The target is a BrnT family toxin from Alphaproteobacteria.

Target sequence: MDLEYDEEKRQRTLRERGLNFSDATKVFDSLEIELVDDRFDYGEVRIISFGQIDDRPVAIVWTPRGTHRRRIISMRYVHEREIEARKRALD

Starting nanobody, numbered sequentially along the chain: QVQLQESGGGLVQAGGSLRLSCAVSGISVSKITAYWYRQAPGKQRELVAIIFLLNVIYYADSAKGRFTISRDNTKNTVYLQMDNLKPEDTAVYYCNAIRRSGSYWGQGTQVTVSS

Predicted structure:
Amino acid sequence: MDLEYDEEKRQRTLRERGLNFSDATKVFDSLEIELVDDRFDYGEVRIISFGQIDDRPVAIVWTPRGTHRRRIISMRYVHEREIEARKRALD
Amino acid sequence: QVQLQESGGGLVQAGGSLRLSCAVSGISVSKITAYWYRQAPGKQRELVAIIFLLNVIYYADSAKGRFTISRDNTKNTVYLQMDNLKPEDTAVYYCNAIRRSGSYWGQGTQVTVSS
């Protein structure tokens, strides 16, 4: 799997939130739940994936590119109750 | 070693139905996100449907109301049920499995819908 992203947005997210887009693989390797981000018509499918970095819950918005590439659009810390609430809503 | 094998394609008249199968080996279908894509001649590959962990499902607009994605943990297989088929559904259909950092593809199965 290869990651891609806007480098300027990566630097801003790292500076403002302490999250590096290059660490997205840690979230994918600890994946708990995913869903489609359908809040807007982005012209492409966007996926929200929930996992962890260093025992802290993180959400990633991303989109598939090609056959093995993932474009990271945003990353944020989330609270564990958000993940649990989304899991219950799917049961 | 993860391997995917599509089957169930073929020739069908418009309005007909087909069920595509994606047999998965080397990993449990309960641990993957599965995608169906299709590619018609001269076109780019397009997403058809996704089944995420915990069976969260997404359909592209072209598939909504006609196609159903599902998985069978006992047979370790992902399905795409295609109903009310149209000539514009003619394409090679591919399954794709995602687990962690891994992405695995089948060779595809041809679906041809005659008018």

All structures and binding effects here are computed predictions, not measurements.

## Step 1

Q: Before I order Y35H+F52P+I98V, is it predicted to hurt binding?

A: Yes, badly, and no reliable pose emerges. In the starting design, binder Y35 (CDR1) rests on target I47, and F52 (CDR2) covers target E34, L35, V36 and I47. I98 (CDR3) only grazes target R70. Removing both aromatic rings may leave this largely hydrophobic patch poorly covered.

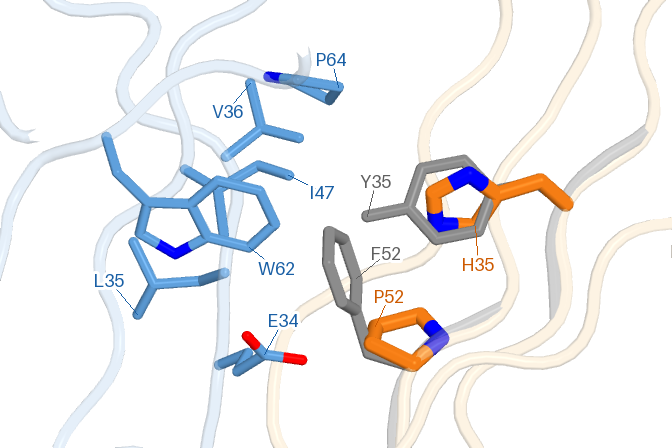
F52P+Y35H laid onto the earlier pose near target E34, L35, V36 and I47, with old side chains gray, new ones orange and target residues blue. The close-ups each come from a single predicted structure, whose polar contacts are dashed; some don't hold up in repeat predictions, and the text doesn't count them.

## Step 2

Q: What does T33V+L54F+V56L+S103H do to predicted binding?

A: It weakens it sharply, leaving the pose uncertain. Binder T33 hydrogen-bonds to target E34, which valine's side chain cannot do, and S103 bonds to the backbone of target T67. Binder L54 and V56 both meet target L90, where larger replacements may crowd each other.

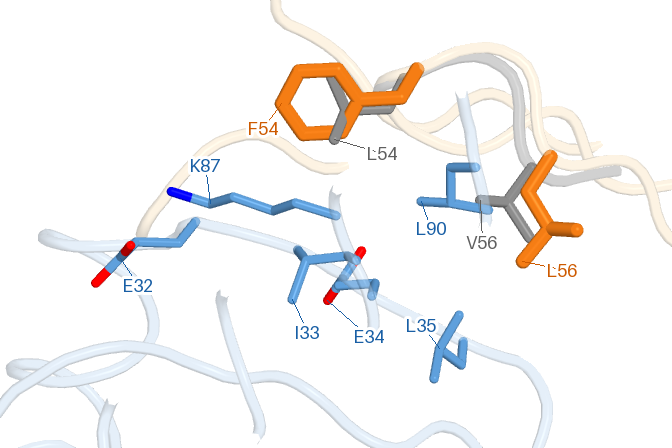
L54F+V56L near target I33, L35 and L90.

## Step 3

Q: How would you describe the predicted impact of F52L+L54T+S103D?

A: Strongly negative. The mutations shrink binder F52, make L54 polar where it meets target I33 and L90, and put a charge near target T67. Without a dependable pose, the contacts cannot identify the cause.

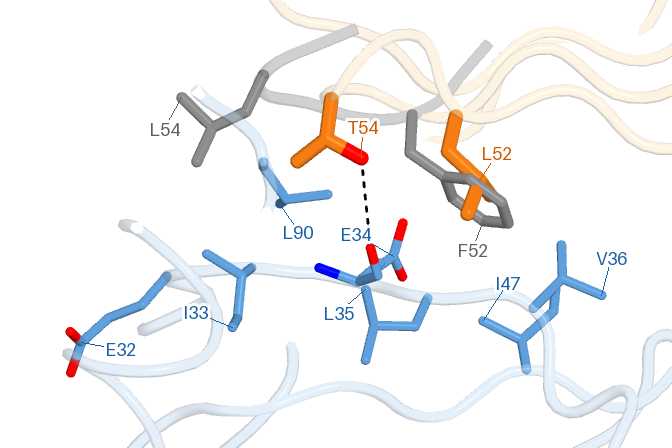
F52L+L54T near target I33, E34, L35 and L90.

## Step 4

Q: Does L53P+Y58F+S103R make a weaker binder in the model?

A: Yes, much weaker, with no settled pose. In CDR2, binder L53 lies against target L31, and Y58 against target V36 and V45. Phenylalanine keeps the ring, but proline could distort the loop, and the new arginine might repel target R70.

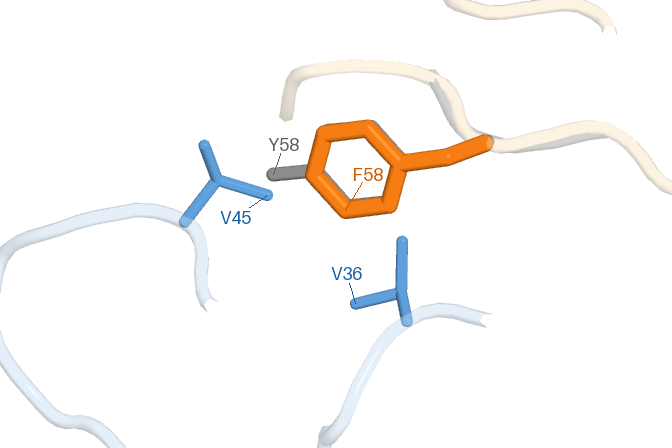
Y58F laid onto the earlier pose beside target V36 and V45.

## Step 5

Q: Would Y35I+Y58H+I98T be expected to strengthen the grip?

A: No, it weakens it. Binder I35 loses tyrosine's contact with target I47, and H58 keeps target V36 but loses V45, suggesting that smaller side chains fall short. T98 still just brushes target R70. The hydrogen bonds from binder R100 and S103 to target R70 and T67 also disappear.

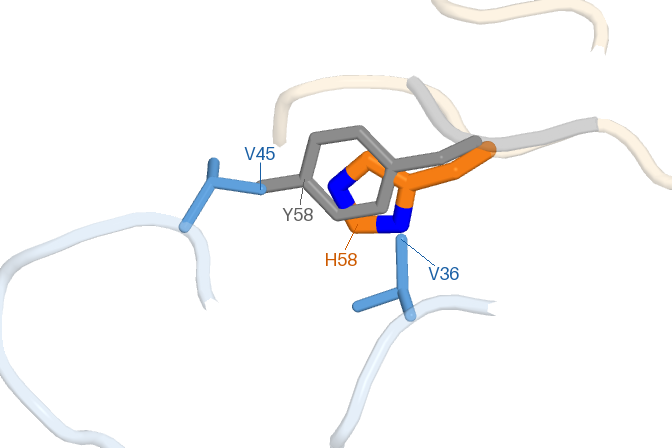
Y58H beside target V36 and V45.

## Step 6

Q: Does the F52I+L54M+R100H variant lose predicted affinity?

A: Yes, a great deal, and its placement is unclear. Both CDR2 replacements stay hydrophobic but change shape. Binder R100 lies against target D29 and makes a backbone hydrogen bond with target R70. Histidine, shorter and mostly neutral, may suit that acidic neighbour less well.

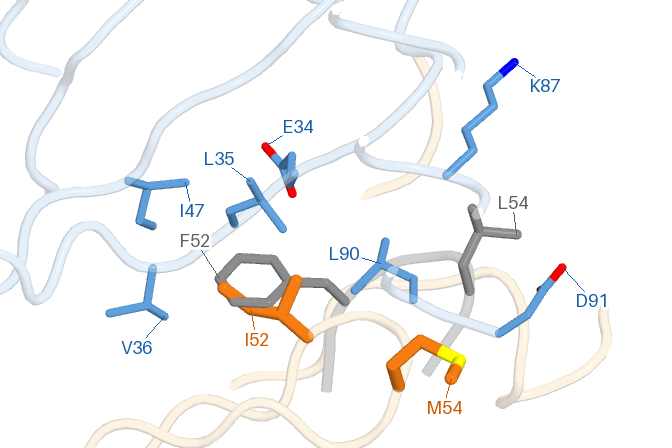
F52I+L54M near target L35, V36, I47 and L90.

## Step 7

Q: Before I order Y35P+I50V+Y58I+S101R, should I expect it to hurt binding?

A: Yes, severely, and no convincing pose is found. Both binder tyrosines lose their rings, and I50, barely reaching target V45, gets shorter. Binder S101 hydrogen-bonds to target D29. Arginine complements that charge but may be too long for the space.

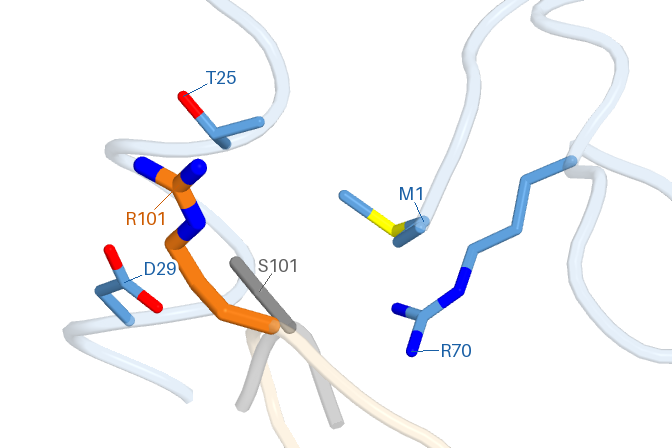
S101R laid onto the earlier pose near target M1, D29 and R70.

## Step 8

Q: What does I98V+G102A do to predicted binding?

A: It strengthens it, and this becomes the current lead. Both binder positions only skim target R70, before and after, so their contacts do not explain the gain. Alanine may steady CDR3 by replacing a flexible glycine.

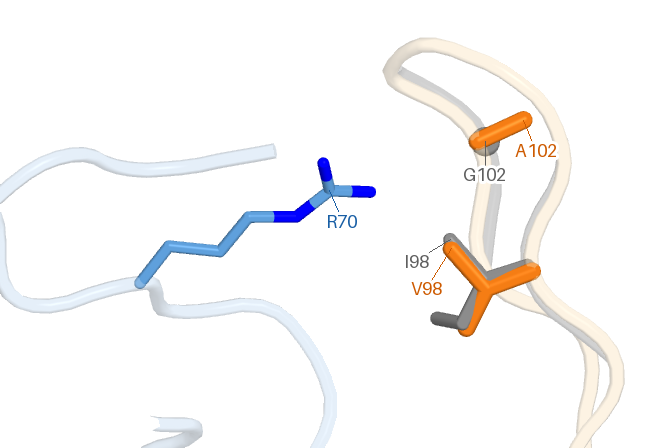
I98V+G102A beside target R70.

## Step 9

Q: What impact is Y35I+Y58M+R100M+S101W expected to have?

A: A very negative one, with no trustworthy pose. In the current lead, binder S101 touches target M1 and holds target D29 through side-chain and backbone hydrogen bonds. Tryptophan probably fits poorly there. R100M removes the positive charge beside that aspartate, and both tyrosines go too.

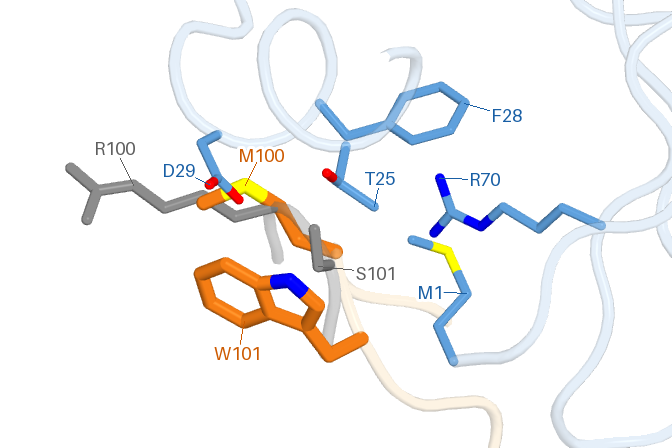
S101W+R100M near target M1, D29 and R70.

## Step 10

Q: Does F52N+Y58W+S103H make a weaker binder in the model?

A: Yes, far weaker, and the pose is unresolved. Asparagine brings a polar amide to target L35, V36 and I47. Tryptophan may be too bulky against target V36 and V45, and histidine may disturb the bond to target T67.

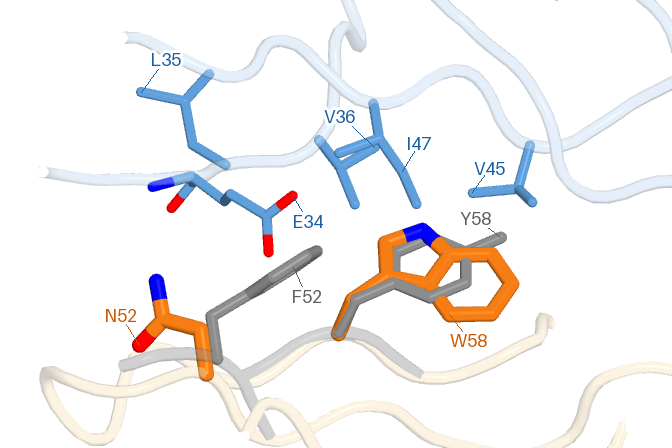
F52N+Y58W laid onto the earlier pose near target L35, V36, V45 and I47.

## Step 11

Q: Would Y35A+Y58N strengthen the modelled grip?

A: No, it weakens it greatly, leaving no clear pose. Only the two binder tyrosines change, so at least one matters. Alanine and asparagine probably cannot replace their broad cover of target I47, V36 and V45.

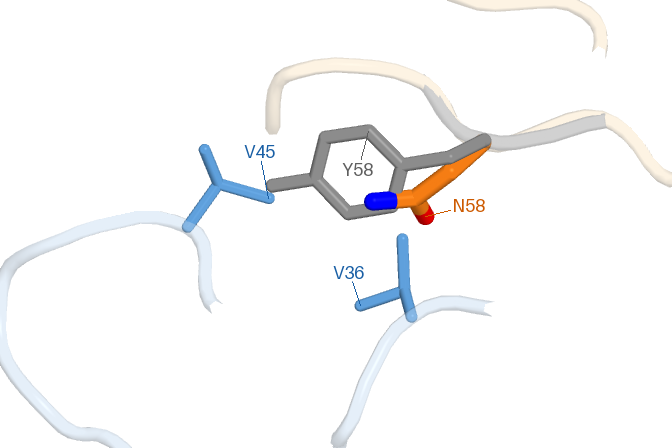
Y58N laid onto the earlier pose beside target V36 and V45.

## Step 12

Q: Does the L53F+A102D+S103D variant lose predicted affinity?

A: No, it gains affinity and becomes the current lead. Binder F53 keeps target L31 and extends to I33. D103 trades serine's bond to the target T67 backbone for a salt bridge with target R70, which D102 barely reaches. Wider packing and complementary charge could both contribute. S103D also appeared in step 3, so its surroundings seem to matter.

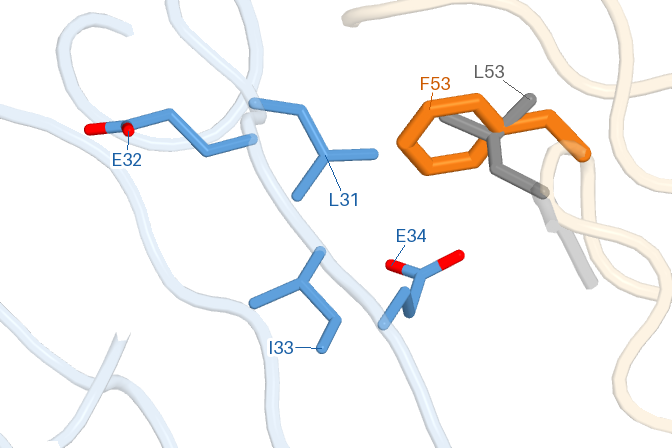
L53F beside target L31, E32, I33 and E34.

## Step 13

Q: Before I order N55G+I57L+V98M, is it predicted to hurt binding?

A: No, it is essentially neutral, and the current lead stays. Binder positions 55 and 57 have no lasting target contact either way. M98 reaches target W62, which valine did not, and binder F53 adds target E34, yet these contacts bring no clear net gain.

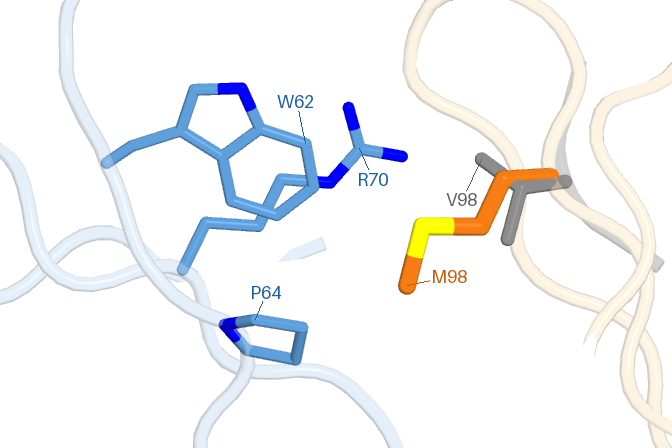
V98M near target W62, P64 and R70.

## Step 14

Q: What does T33A+R100Y+D102P+D103Q do to predicted binding?

A: It weakens it drastically, and the pose becomes doubtful. Alanine cannot keep the side-chain bond to target E34, nor glutamine the salt bridge to target R70. Tyrosine removes the positive charge beside target D29, and proline may bend CDR3 out of position.

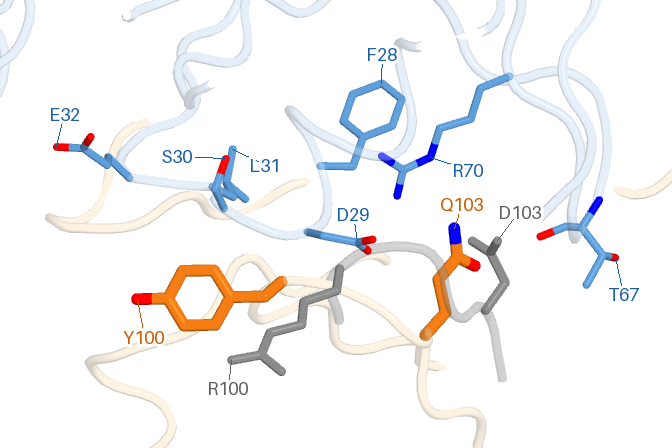
R100Y+D103Q near target D29, T67 and R70.

## Step 15

Q: How would you describe the predicted impact of F52L+L54V?

A: Negative. Binder L52 gives up target I47, V54 keeps target L90 but loses I33, and binder V56 slips off that same L90. Binder I50 and F53 pick up target V45 and E34 respectively, apparently too little to compensate.

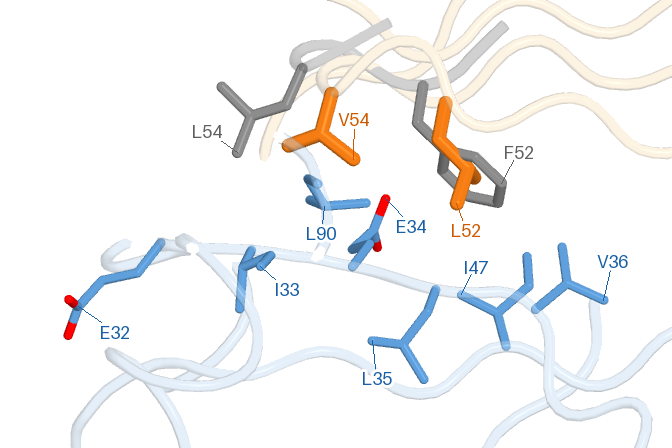
F52L+L54V near target I33, L35, I47 and L90.

## Step 16

Q: Does T33S+F52L+L54T+V98M make a weaker binder in the model?

A: No, a stronger one, which becomes the current lead. Binder S33 preserves the hydrogen bond to target E34. L52 retains target E34 and L35 but loses V36 and I47, and M98 reaches target W62. The shifts at binder I50, F53 and V56 from step 15 recur.

Binder T54 keeps target I33 and L90 and adds a hydrogen bond to the target E34 backbone. Threonine resembles valine in shape but carries a hydroxyl, which may explain the contrast with step 15, though no variant isolates it. F52L+L54T also featured in step 3's large loss, so the pair's value seems to depend on the other residues.

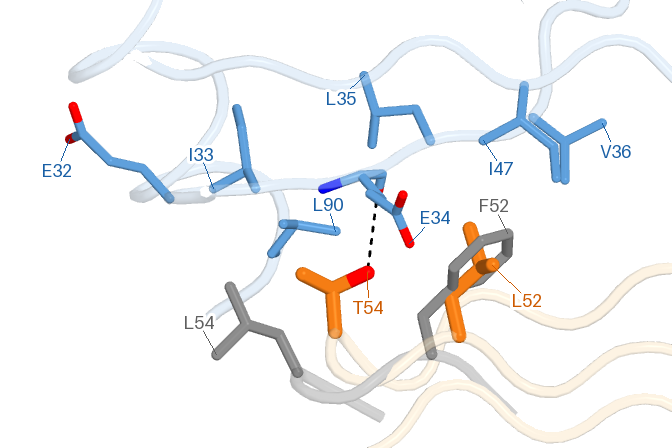
F52L+L54T near target I33, E34, L35 and L90.

## What the target wants

The best design combines steps 8, 12 and 16. It has a confidently modelled interface and is predicted to bind far better than the start.

Final sequence: QVQLQESGGGLVQAGGSLRLSCAVSGISVSKISAYWYRQAPGKQRELVAIILFTNVIYYADSAKGRFTISRDNTKNTVYLQMDNLKPEDTAVYYCNAMRRSDDYWGQGTQVTVSS

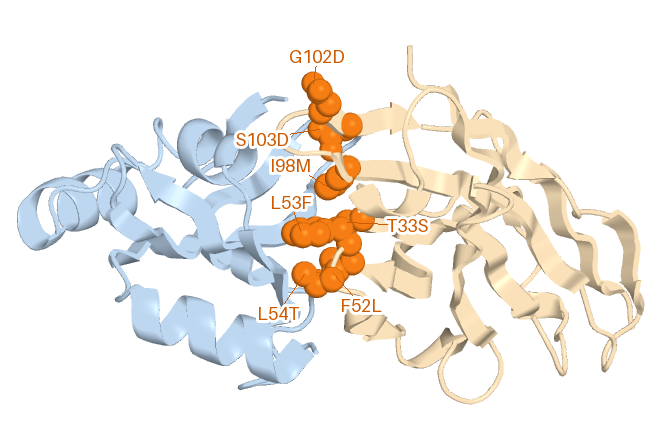
The final complex, with the target pale blue, the binder pale orange and side chains that differ from the start as orange spheres.

The predictions favor hydrophobic cover for the target's strands. Binder Y35 meets target I47, Y58 meets V36 and V45, L52 meets L35, and F53 spans L31 to E34. Binder M98 adds a flexible contact with target W62, though its benefit alone is unproven. Small hydroxyl side chains suit binder positions 33 and 54, bonding to target E34 and its backbone.

In CDR3, the predictions favor R100 and a small, polar S101 beside target D29, and an acidic D103 against target R70, with backbone hydrogen bonds from binder 100 and 102 to that arginine. The binder's framework contributes too, with W105 on target T67, R45 bonded to the target G66 backbone, and L47 on target V45.

They argue against replacing binder Y35, Y58, R100 or S101, removing the hydroxyl at 33, or putting proline at the interface. Every variant that did so fared worse, but each carried several mutations, so these cautions are inferences from combinations.